Engineer: The target is a bacterial nucleoside 2-deoxyribosyltransferase: MKRIYISGPMTGLPGLNYGAFHLTAHQLRALGYEVVNPAEKQSESEDLSWEEYLREDLQQMLTCDTIALLPGWQASKGAHLELHVAHRVGMQIVDVEQLHRQEIAQEVDHAQT

The starting binder is an antibody Fv: VH: QVQLQESGPGLVKPSETLSLTCTVSGFSLKKNLIHWVRQAPGKGLEWLGVILYDGIAAYNTPFTSRLTISVDTSKNQFSLKLSSVTAADTAVYYCARFAKLSIDHWGQGTLVTVSS VL: EIVLTQSPDFQSVTPKEKVTITCRASQSVSVLFHWYQQKPDQSPKLLIKHIKILDSGIPSRFSGSGSGTDFTLTINSLEAEDAATYYCQQLGTTSVTFGQGTKLEIK

Structure prediction before any mutation:
């Protein structure tokens, strides 16, 4: 996996949950992944409808090989749709904690070099 | 060697803006995040926010209206500004490096006192 | 917001005793859970990362354990130099929080 799209709840949360997307993007980029963070693009958008935001997000997601799910994604209609599309187009599906565990495991293996 | 050094005015008047600088060396800015954490005298650690070298920051919720974190990559400097300060903002302020999923290095801290 | 509550707030301890500090999270936290040691007039120092992995140079008398909401720091034969304040920390996707701290003093 090289290019990761972050998916999770936004609608109905304080500040559209942008802090969670930004912190996750920072953490994954520090690990060396290329990250597509929809909160970065949407913060620059004007007043778009929910459907217009969804179209933009799907366009960004389809440039990625992996979808990473934030905690709480199960309650998000948008995240469910993104996950379904990602599955049907053959993207890798992981949650953010799984990526963290993989890095910790690799760090332990490489501590001997 | 990894080093972080905070600097700032020491004394700030109530209602004014607290401004601090963190100068870093010994690591690549591209693979590291800088966190800001403060500690009121006799109290615990309080996270303020984090920034990547590209300028994108995330803030602790109580501070989102008053806090700005920024970076000047040409000087290897990260900056913190906290507006409308009160005595409750008196603390030692730290910058700290996040690398490989943990905060592994801390600056020495700088005390800022908010007083008339 | 995830609140980390440590127990005890303070403990006076005798050298060579086993010391246990607990940290309880208000909701489940990730493997990005760490312990810091802070001696008087010093910056915090990373002690244990990722729940149970000792940072470089940390003595083996320290150990960490836990998952989900309940975490423990253990010092298996306290030494005088271990008098310090200990903080747990979580690095979640929405926030970074610290416990309120546990101060250990030597009797």
């Amino acid at each position: 996996m090289k290019r990761i799209y972050i998916s999770g709840p936004m609608t109905g949360l304080p500040g559209l949950n942008y802090g969670a997307f930004h912190l996750t993007a920072h953490q994954l980029r520090a690990l060396g992944y290329e990250v597509v963070n929809p909160a970065e693009k949407q913060s620059e958008s004007e007043d778009l409808s929910w459907e217009e935001y969804l179209r933009e997000d799907l366009q960004q997601m389809l440039t990625c090989d992996t979808i990473a799910l934030l905690p709480g994604w199960q309650a998000s209609k948008g995240a469910h749709l993104e996950l379904h599309v990602a599955h049907r187009v053959g993207m890798q599906i992981v949650d953010v904690e799984q990526l963290h565990r993989q890095e910790i495991a690799q760090e332990v293996d490489h501590a001997q070099t | 060697q990894v080093q972080l050094q905070e600097s700032g005015p020491g004394l700030v008047k109530p209602s004014e803006t607290l401004s601090l600088t963190c100068t870093v060396s010994g690591f690549s800015l591209k693979k590291n995040l800088i966190h800001w954490v403060r500690q009121a005298p006799g109290k615990g650690l309080e996270w303020l926010g984090v920034i990547l070298y590209d300028g994108i920051a995330a803030y602790n919720t109580p501070f989102t209206s008053r806090l700005t974190i920024s970076v000047d990559t040409s000087k290897n400097q990260f900056s913190l500004k906290l507006s409308s300060v009160t005595a409750a903002d008196t603390a030692v302020y730290y910058c700290a490096r996040f690398a490989k999923l943990s905060i592994d290095h801390w600056g020495q801290g700088t005390l800022v006192t908010v007083s008339s | 917001e995830i609140v980390l509550t440590q127990s005890p707030d303070f403990q006076s301890v005798t050298p060579k005793e086993k010391v246990t500090i607990t940290c309880r999270a208000s909701q489940s936290v990730s493997v990005l859970f760490h312990w810091y040691q802070q001696k008087p007039d010093q910056s915090p120092k990373l002690l244990i990362k990722h729940i149970k992995i000792l940072d470089s140079g940390i003595p083996s008398r320290f150990s960490g354990s836990g998952s989900g909401t309940d975490f423990t720091l253990t010092i298996n034969s306290l030494e005088a130099e271990d008098a310090a304040t200990y903080y747990c920390q979580q690095l979640g996707t929405t926030s970074v929080t610290f416990g309120q701290g546990t101060k250990l003093e030597i009797k």

Where do they meet?

Analyst: On a helical surface. Heavy-chain residues lie against target His22, His26 and Gln27, while heavy-chain Leu101 and the light-chain loops gather around target His100 and Ile104. Numbering is sequential along each chain, not an antibody scheme. All structures and binding effects here are computed, not measured.

Engineer: If we change heavy-chain Asn32 to Ser, do we lose affinity?

Analyst: No, predicted affinity is kept. Neither side chain at this CDR-H1 position holds a consistent contact with the target. The starting design remains the running best.

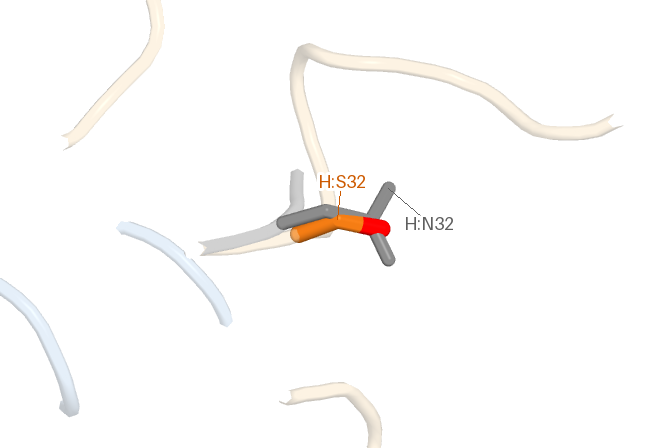
Heavy-chain Asn32 to Ser, with no target residue near enough to draw; close-ups show the old side chain gray, the new one orange and target residues blue. Dashes in these pictures mark polar contacts in a single prediction; the text follows the consensus of the predictions, so the two can differ.

Engineer: Does the light-chain Thr94 to Asp variant lose affinity?

Analyst: No, modelled affinity is preserved. Both residues rest against target Ala20 from CDR-L3, and the added charge finds no partner. Thr stays.

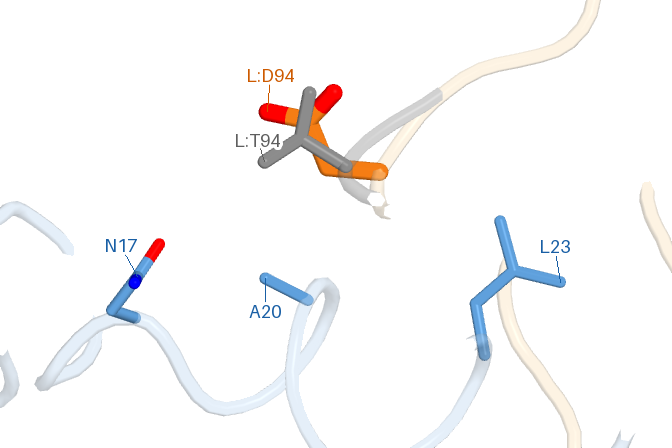
Light-chain Thr94 to Asp, with target Asn17, Ala20 and Leu23.

Engineer: Is heavy-chain Lys100 to Arg bad news for binding?

Analyst: Neither good nor bad, by the prediction. In CDR-H3, Lys only grazes target Glu107, whereas Arg lies against it and forms a salt bridge. Heavy-chain Phe98 also reaches target Ala30, while light-chain Ser30 leaves target Glu97. These changes may offset one another, and Lys stays.

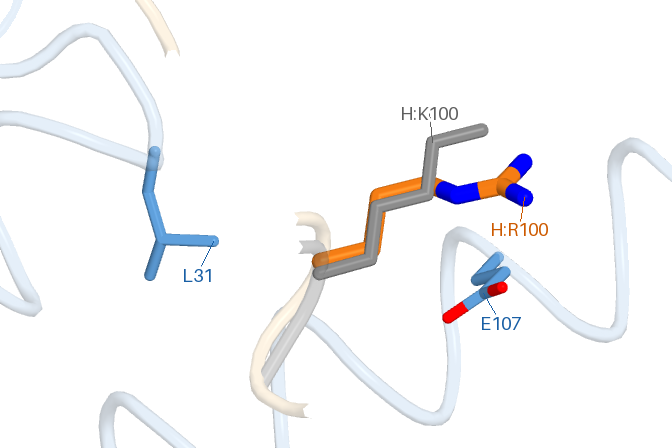
Heavy-chain Lys100 to Arg, with target Leu31 and Glu107.

Engineer: Is the light-chain Val31 to Trp variant a stronger binder than the running best, or a weaker one?

Analyst: A weaker one, as modelled. Val in CDR-L1 fits against target Arg101 and Ile104, but Trp yields no reliable bound structure. Its large ring may not fit there, so Val stays.

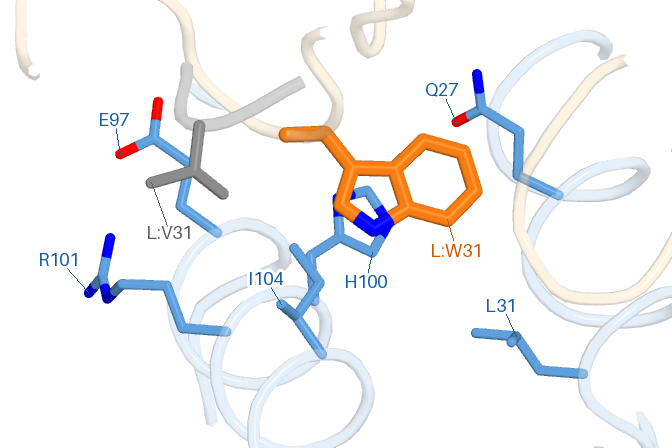
Light-chain Val31 to Trp, with target Glu97, His100, Arg101 and Ile104.

Engineer: Is binding gained or reduced with heavy-chain Asn32 to Ser plus heavy-chain Leu33 to Ala?

Analyst: Gained, in the prediction, making this the running best. Leu's contact with target His26 goes, and both new CDR-H1 residues merely brush target Ala30. However, heavy-chain Val50 now meets target His26, heavy-chain Leu52 meets target Arg29, and heavy-chain Phe98 meets target Ala30. Light-chain Ser30 and Thr94 lose target Glu97 and Ala20, respectively. Smaller side chains may let their neighbours settle against the helix. Ser alone is neutral, which points to Ala or the combination.

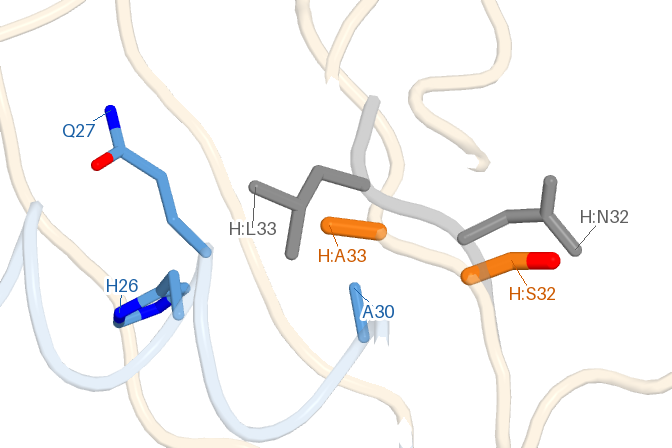
Heavy-chain Asn32 to Ser and Leu33 to Ala, with target His26, Gln27 and Ala30.

Engineer: I'm thinking about light-chain His50 to Ile. Worth it?

Analyst: Probably not; binding is predicted to fall sharply. His in CDR-L2 lies against target Ile104, and the variant cannot be placed with confidence. A flat ring may suit this spot better than a branched side chain, even a more hydrophobic one. His stays.

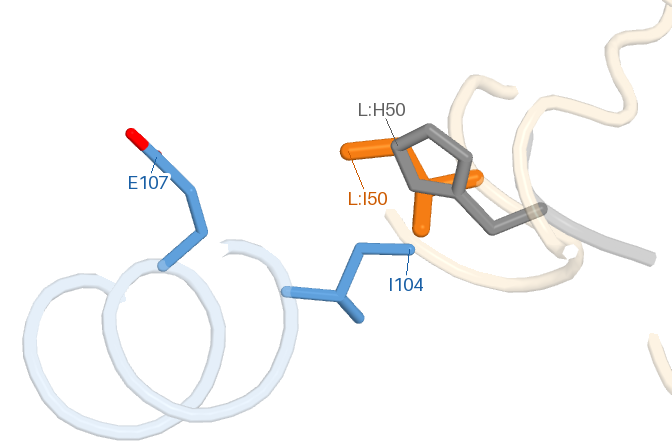
Light-chain His50 to Ile, with target Ile104 and Glu107.

Engineer: If we change heavy-chain Lys31 to Met and light-chain Leu32 to Asn, do we lose affinity?

Analyst: Yes, predicted affinity falls, and neither is kept. In CDR-H1, Lys skims target Ala30, while Met rests on target Gly32. In CDR-L1, Asn replaces Leu's packing against target His100 with a hydrogen bond, and light-chain Ser30 regains target Glu97. That bond may not repay the lost nonpolar contact, but either substitution could be responsible.

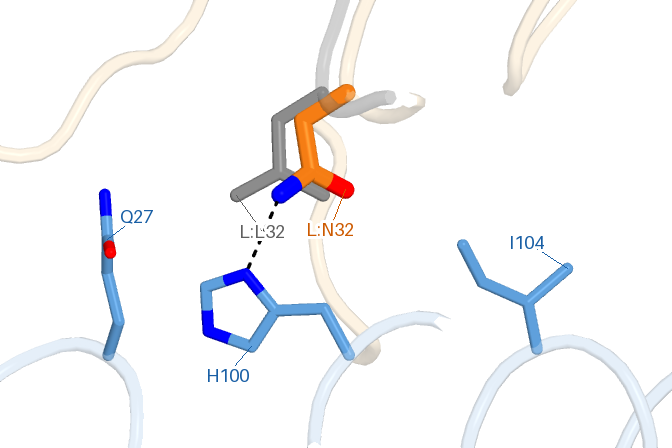
Light-chain Leu32 to Asn, with target Gln27, His100 and Ile104.

Engineer: Does the heavy-chain Phe98 to Asn variant lose affinity?

Analyst: Yes, a loss is predicted. Phe in CDR-H3 covers target Gln27 and Ala30, whereas Asn hardly reaches target His26. Heavy-chain Ala33 gains target His26 as heavy-chain Val50 loses it, and heavy-chain Leu52 leaves target Arg29. Heavy-chain Ile56 gains target His22 but loses a backbone hydrogen bond to target His26. Removing the ring seems to unsettle the surrounding fit, so Phe stays.

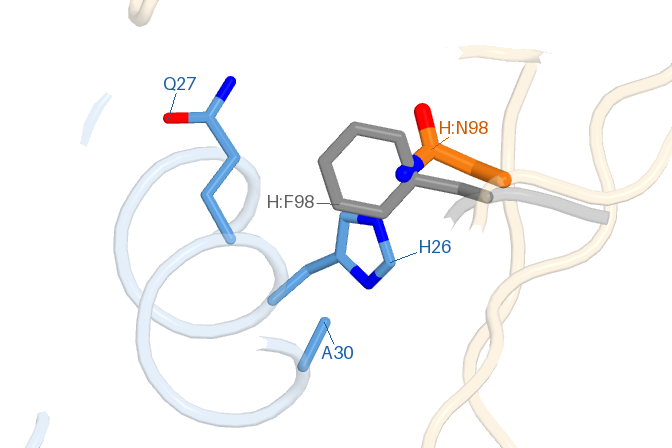
Heavy-chain Phe98 to Asn, with target His26, Gln27 and Ala30.

Engineer: Is heavy-chain Phe98 to Met bad news for binding?

Analyst: Yes, very bad news in the prediction, and it is not kept. Met lies against target His26 instead of Gln27 and Ala30. Contacts appear elsewhere, including heavy-chain Leu101 with target Gln27 and light-chain Val31 with target His100. Hydrophobicity alone appears insufficient, though the contacts don't explain why Met fares worse than Asn.

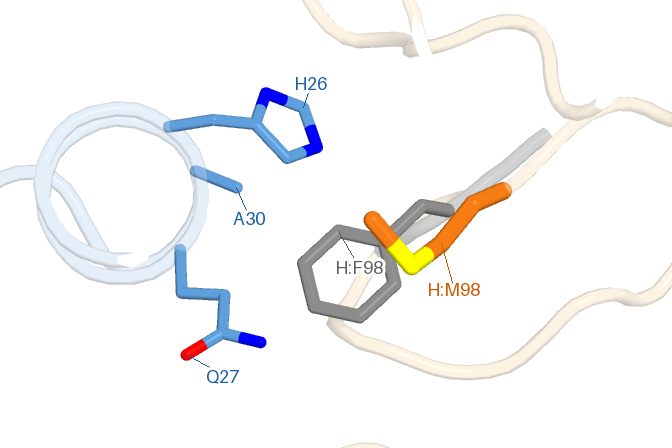
Heavy-chain Phe98 to Met, with target His26, Gln27 and Ala30.

Engineer: On the present running best, does heavy-chain Lys100 to Arg give a stronger binder or a weaker one?

Analyst: Neither; it is predicted to bind equivalently. Lys already lies against target Glu107 here, and Arg does the same with the same charge. Lys stays.

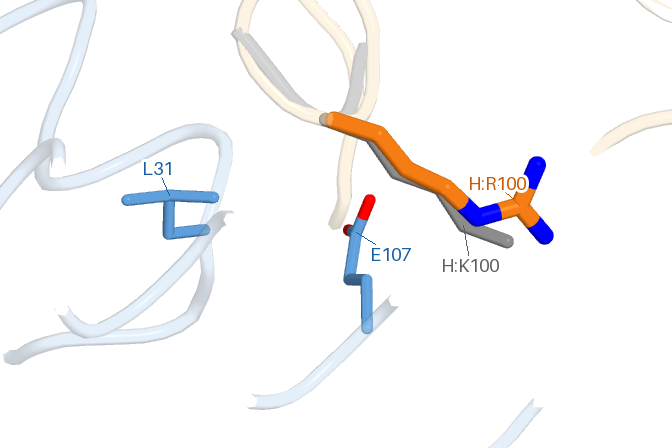
Heavy-chain Lys100 to Arg, with target Leu31 and Glu107.

Engineer: Is binding gained or reduced with heavy-chain Ala99 to Tyr?

Analyst: Neither; computed binding is about unchanged. Neither residue engages the target consistently, despite sitting in CDR-H3. Light-chain Val96 loses contact with target Leu23 at no evident cost. Ala stays.

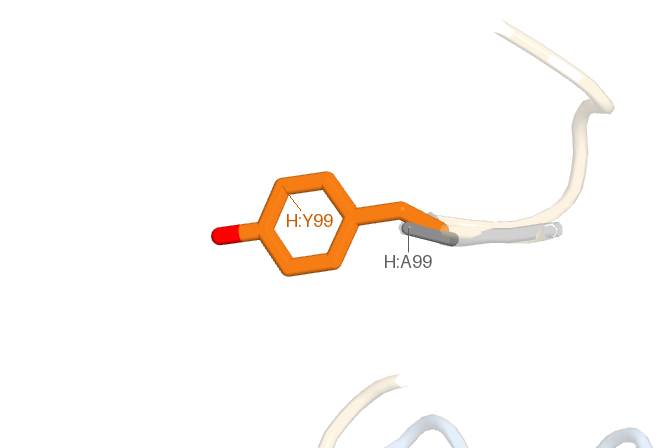
Heavy-chain Ala99 to Tyr, with no target residue near enough to draw.

Engineer: What about heavy-chain Leu101 to Asp? Worth it?

Analyst: Probably not; a large drop in binding is predicted. Leu reaches from CDR-H3 to target Leu31, His100 and Ile104, while Asp gives no dependable pose. Burying a charge against this largely nonpolar patch is probably costly. Leu stays.

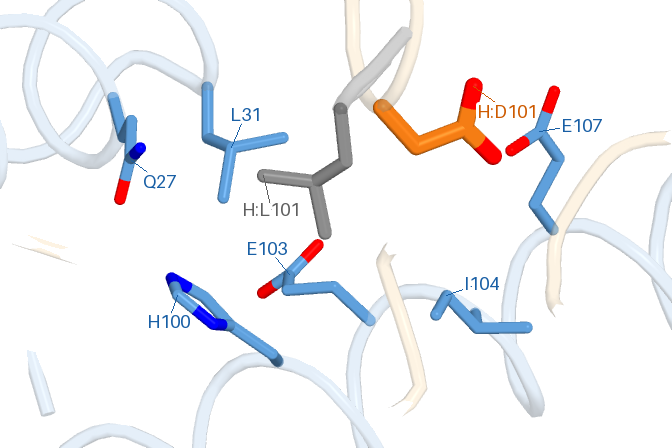
Heavy-chain Leu101 to Asp, laid onto the earlier design's pose, with target Leu31, His100, Glu103 and Ile104.

Engineer: If we change heavy-chain Phe98 to Arg and light-chain Val31 to Tyr, do we lose affinity?

Analyst: Yes, predicted affinity falls steeply, and neither is kept. Phe contacts target Gln27 and Ala30. Val contacts target Arg101 and Ile104, with a backbone hydrogen bond to target Glu97. The variant has no trustworthy structure to compare. Tyr may crowd its site, as Trp seems to, but its effect cannot be separated from Arg's.

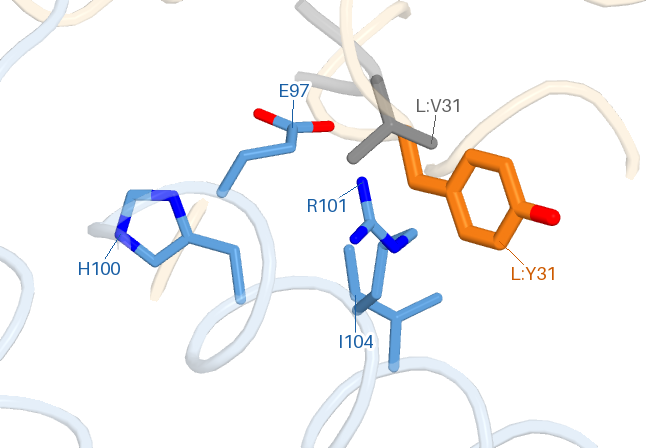
Light-chain Val31 to Tyr, with target Glu97, His100, Arg101 and Ile104.

Engineer: Does the heavy-chain Asp54 to Thr variant lose affinity?

Analyst: No, it gains predicted affinity and becomes the running best. Neither residue at this CDR-H2 position keeps a target contact, and heavy-chain Ile56 loses target Glu40, so the contacts don't explain the gain.

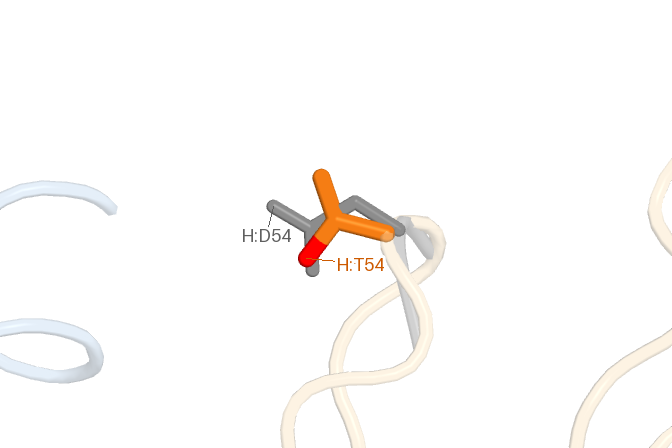
Heavy-chain Asp54 to Thr, with the old binder laid onto the new pose and no target residue near enough to draw.

Engineer: Is heavy-chain Ile56 to Thr bad news for binding?

Analyst: Neither good nor bad, as computed. In the running best, this CDR-H2 Ile has no persistent target contact. Thr makes a backbone hydrogen bond to target His26, while light-chain Thr93 gains a backbone-to-backbone hydrogen bond with target Ala20 and meets target Pro71. Such bonds may only replace ones to water. Ile stays.

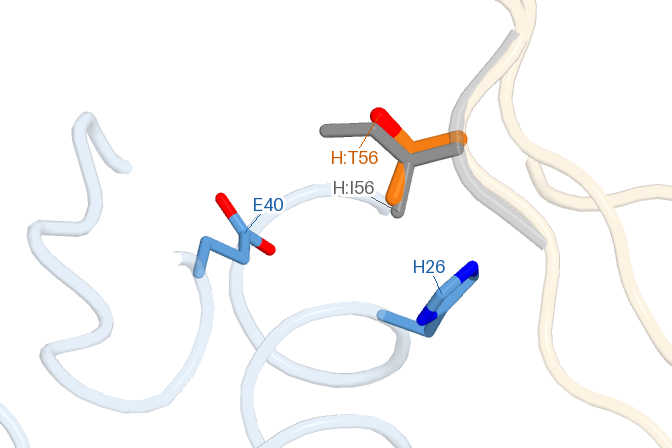
Heavy-chain Ile56 to Thr, with the old binder laid onto the new pose, beside target His26 and Glu40.

Engineer: Which describes heavy-chain Leu101 to His: stronger than the running best, or weaker?

Analyst: Far weaker, in the prediction. Leu sits against target His100 and Ile104, and His leaves the bound arrangement uncertain. Together with Asp, this suggests that the patch favors an aliphatic side chain over a polar one. Leu stays.

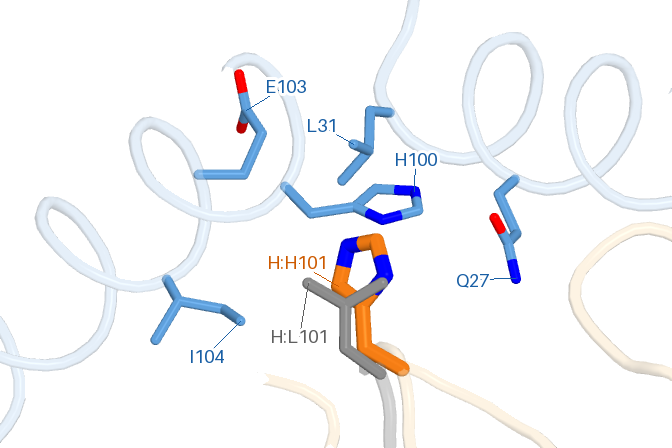
Heavy-chain Leu101 to His, with target Leu31, His100, Glu103 and Ile104.

Engineer: Is binding gained or reduced with light-chain Thr93 to Val?

Analyst: Gained, as modelled, and this becomes the running best. Thr in CDR-L3 only brushes target Ala20 and Leu23, whereas Val packs against both. Swapping a hydroxyl for a methyl keeps the branched shape and probably suits these nonpolar neighbours better.

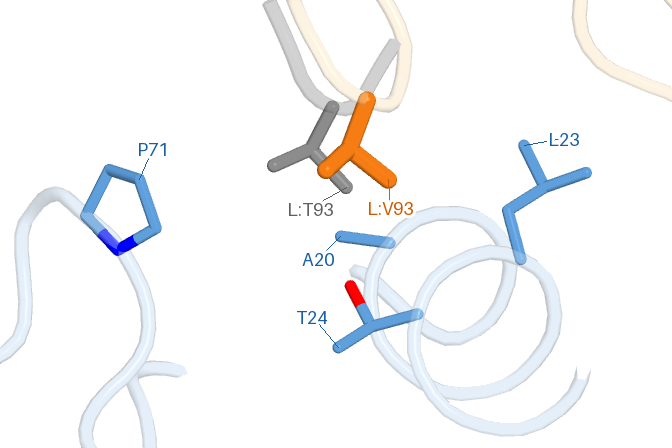
Light-chain Thr93 to Val, with target Ala20, Leu23, Thr24 and Pro71.

Engineer: I'm thinking about heavy-chain Phe98 to Gln with light-chain Ser30 to Ala. Worth it?

Analyst: Not for binding; no real change is expected, and neither is kept. Gln only grazes target Gln27, where Phe packs, and Ala in CDR-L1 retains Ser's contact with target Glu97. Heavy-chain Lys100 gains target Leu31 and a salt bridge to target Glu103. Meanwhile, heavy-chain Lys31 and Leu101 lose target Ala30 and Ile104, respectively, and light-chain Val31 loses its hydrogen bond to target Glu97. These shifts may balance, so the need for Phe appears to depend on context.

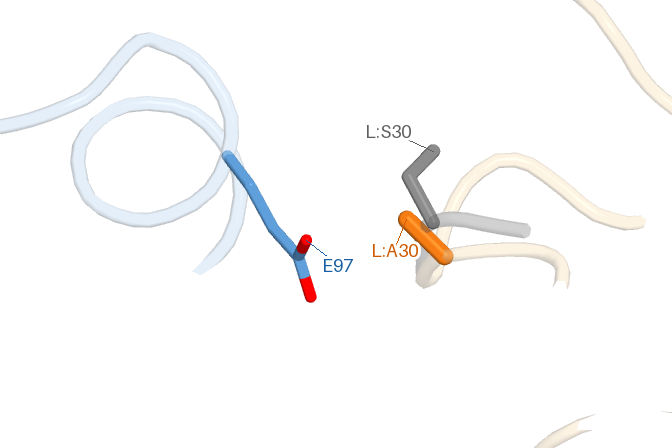
Light-chain Ser30 to Ala, with target Glu97.

Engineer: Which design ranks highest overall?

Analyst: The one combining heavy-chain Asn32 to Ser, Leu33 to Ala and Asp54 to Thr with light-chain Thr93 to Val. Its predicted binding is far better than the starting design's, and its interface is modelled with confidence.

Its sequence is: VH: QVQLQESGPGLVKPSETLSLTCTVSGFSLKKSAIHWVRQAPGKGLEWLGVILYTGIAAYNTPFTSRLTISVDTSKNQFSLKLSSVTAADTAVYYCARFAKLSIDHWGQGTLVTVSS VL: EIVLTQSPDFQSVTPKEKVTITCRASQSVSVLFHWYQQKPDQSPKLLIKHIKILDSGIPSRFSGSGSGTDFTLTINSLEAEDAATYYCQQLGVTSVTFGQGTKLEIK

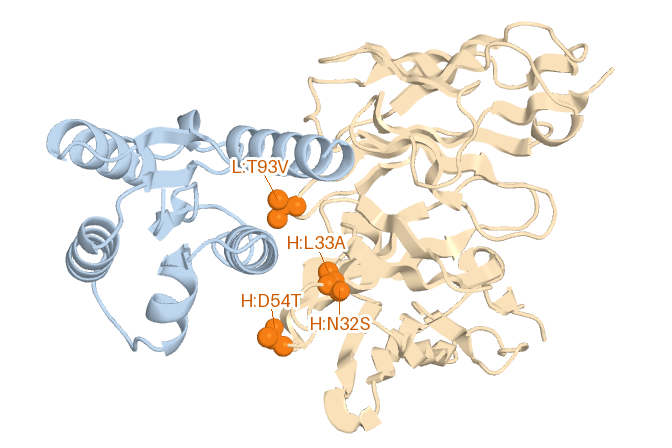
The whole final complex, with the target pale blue, the binder pale orange and side chains that differ from the start as orange spheres.

Engineer: What does this target want from a binder?

Analyst: The predictions favor closely fitted, largely nonpolar packing. Around target Leu31, His100 and Ile104, that means an aliphatic heavy-chain Leu101, a compact light-chain Val31 and the ring of light-chain His50. Light-chain Leu32 also packs there, though no variant isolates its contribution. Against target Ala20 and Leu23, nonpolar light-chain Val93 is preferred to Thr.

Near target His26, Gln27 and Ala30, they favor the small heavy-chain pair Ser32 and Ala33, with Phe the best-supported choice at heavy-chain position 98, although Gln is tolerated in one paired variant. Thr is preferred to Asp at heavy-chain position 54, for unclear reasons.

They argue against Asp or His at heavy-chain position 101, Asn or Met at heavy-chain position 98, a bulky aromatic at light-chain position 31, and Ile at light-chain position 50. An added salt bridge or hydrogen bond is not, by itself, a reason to expect stronger binding.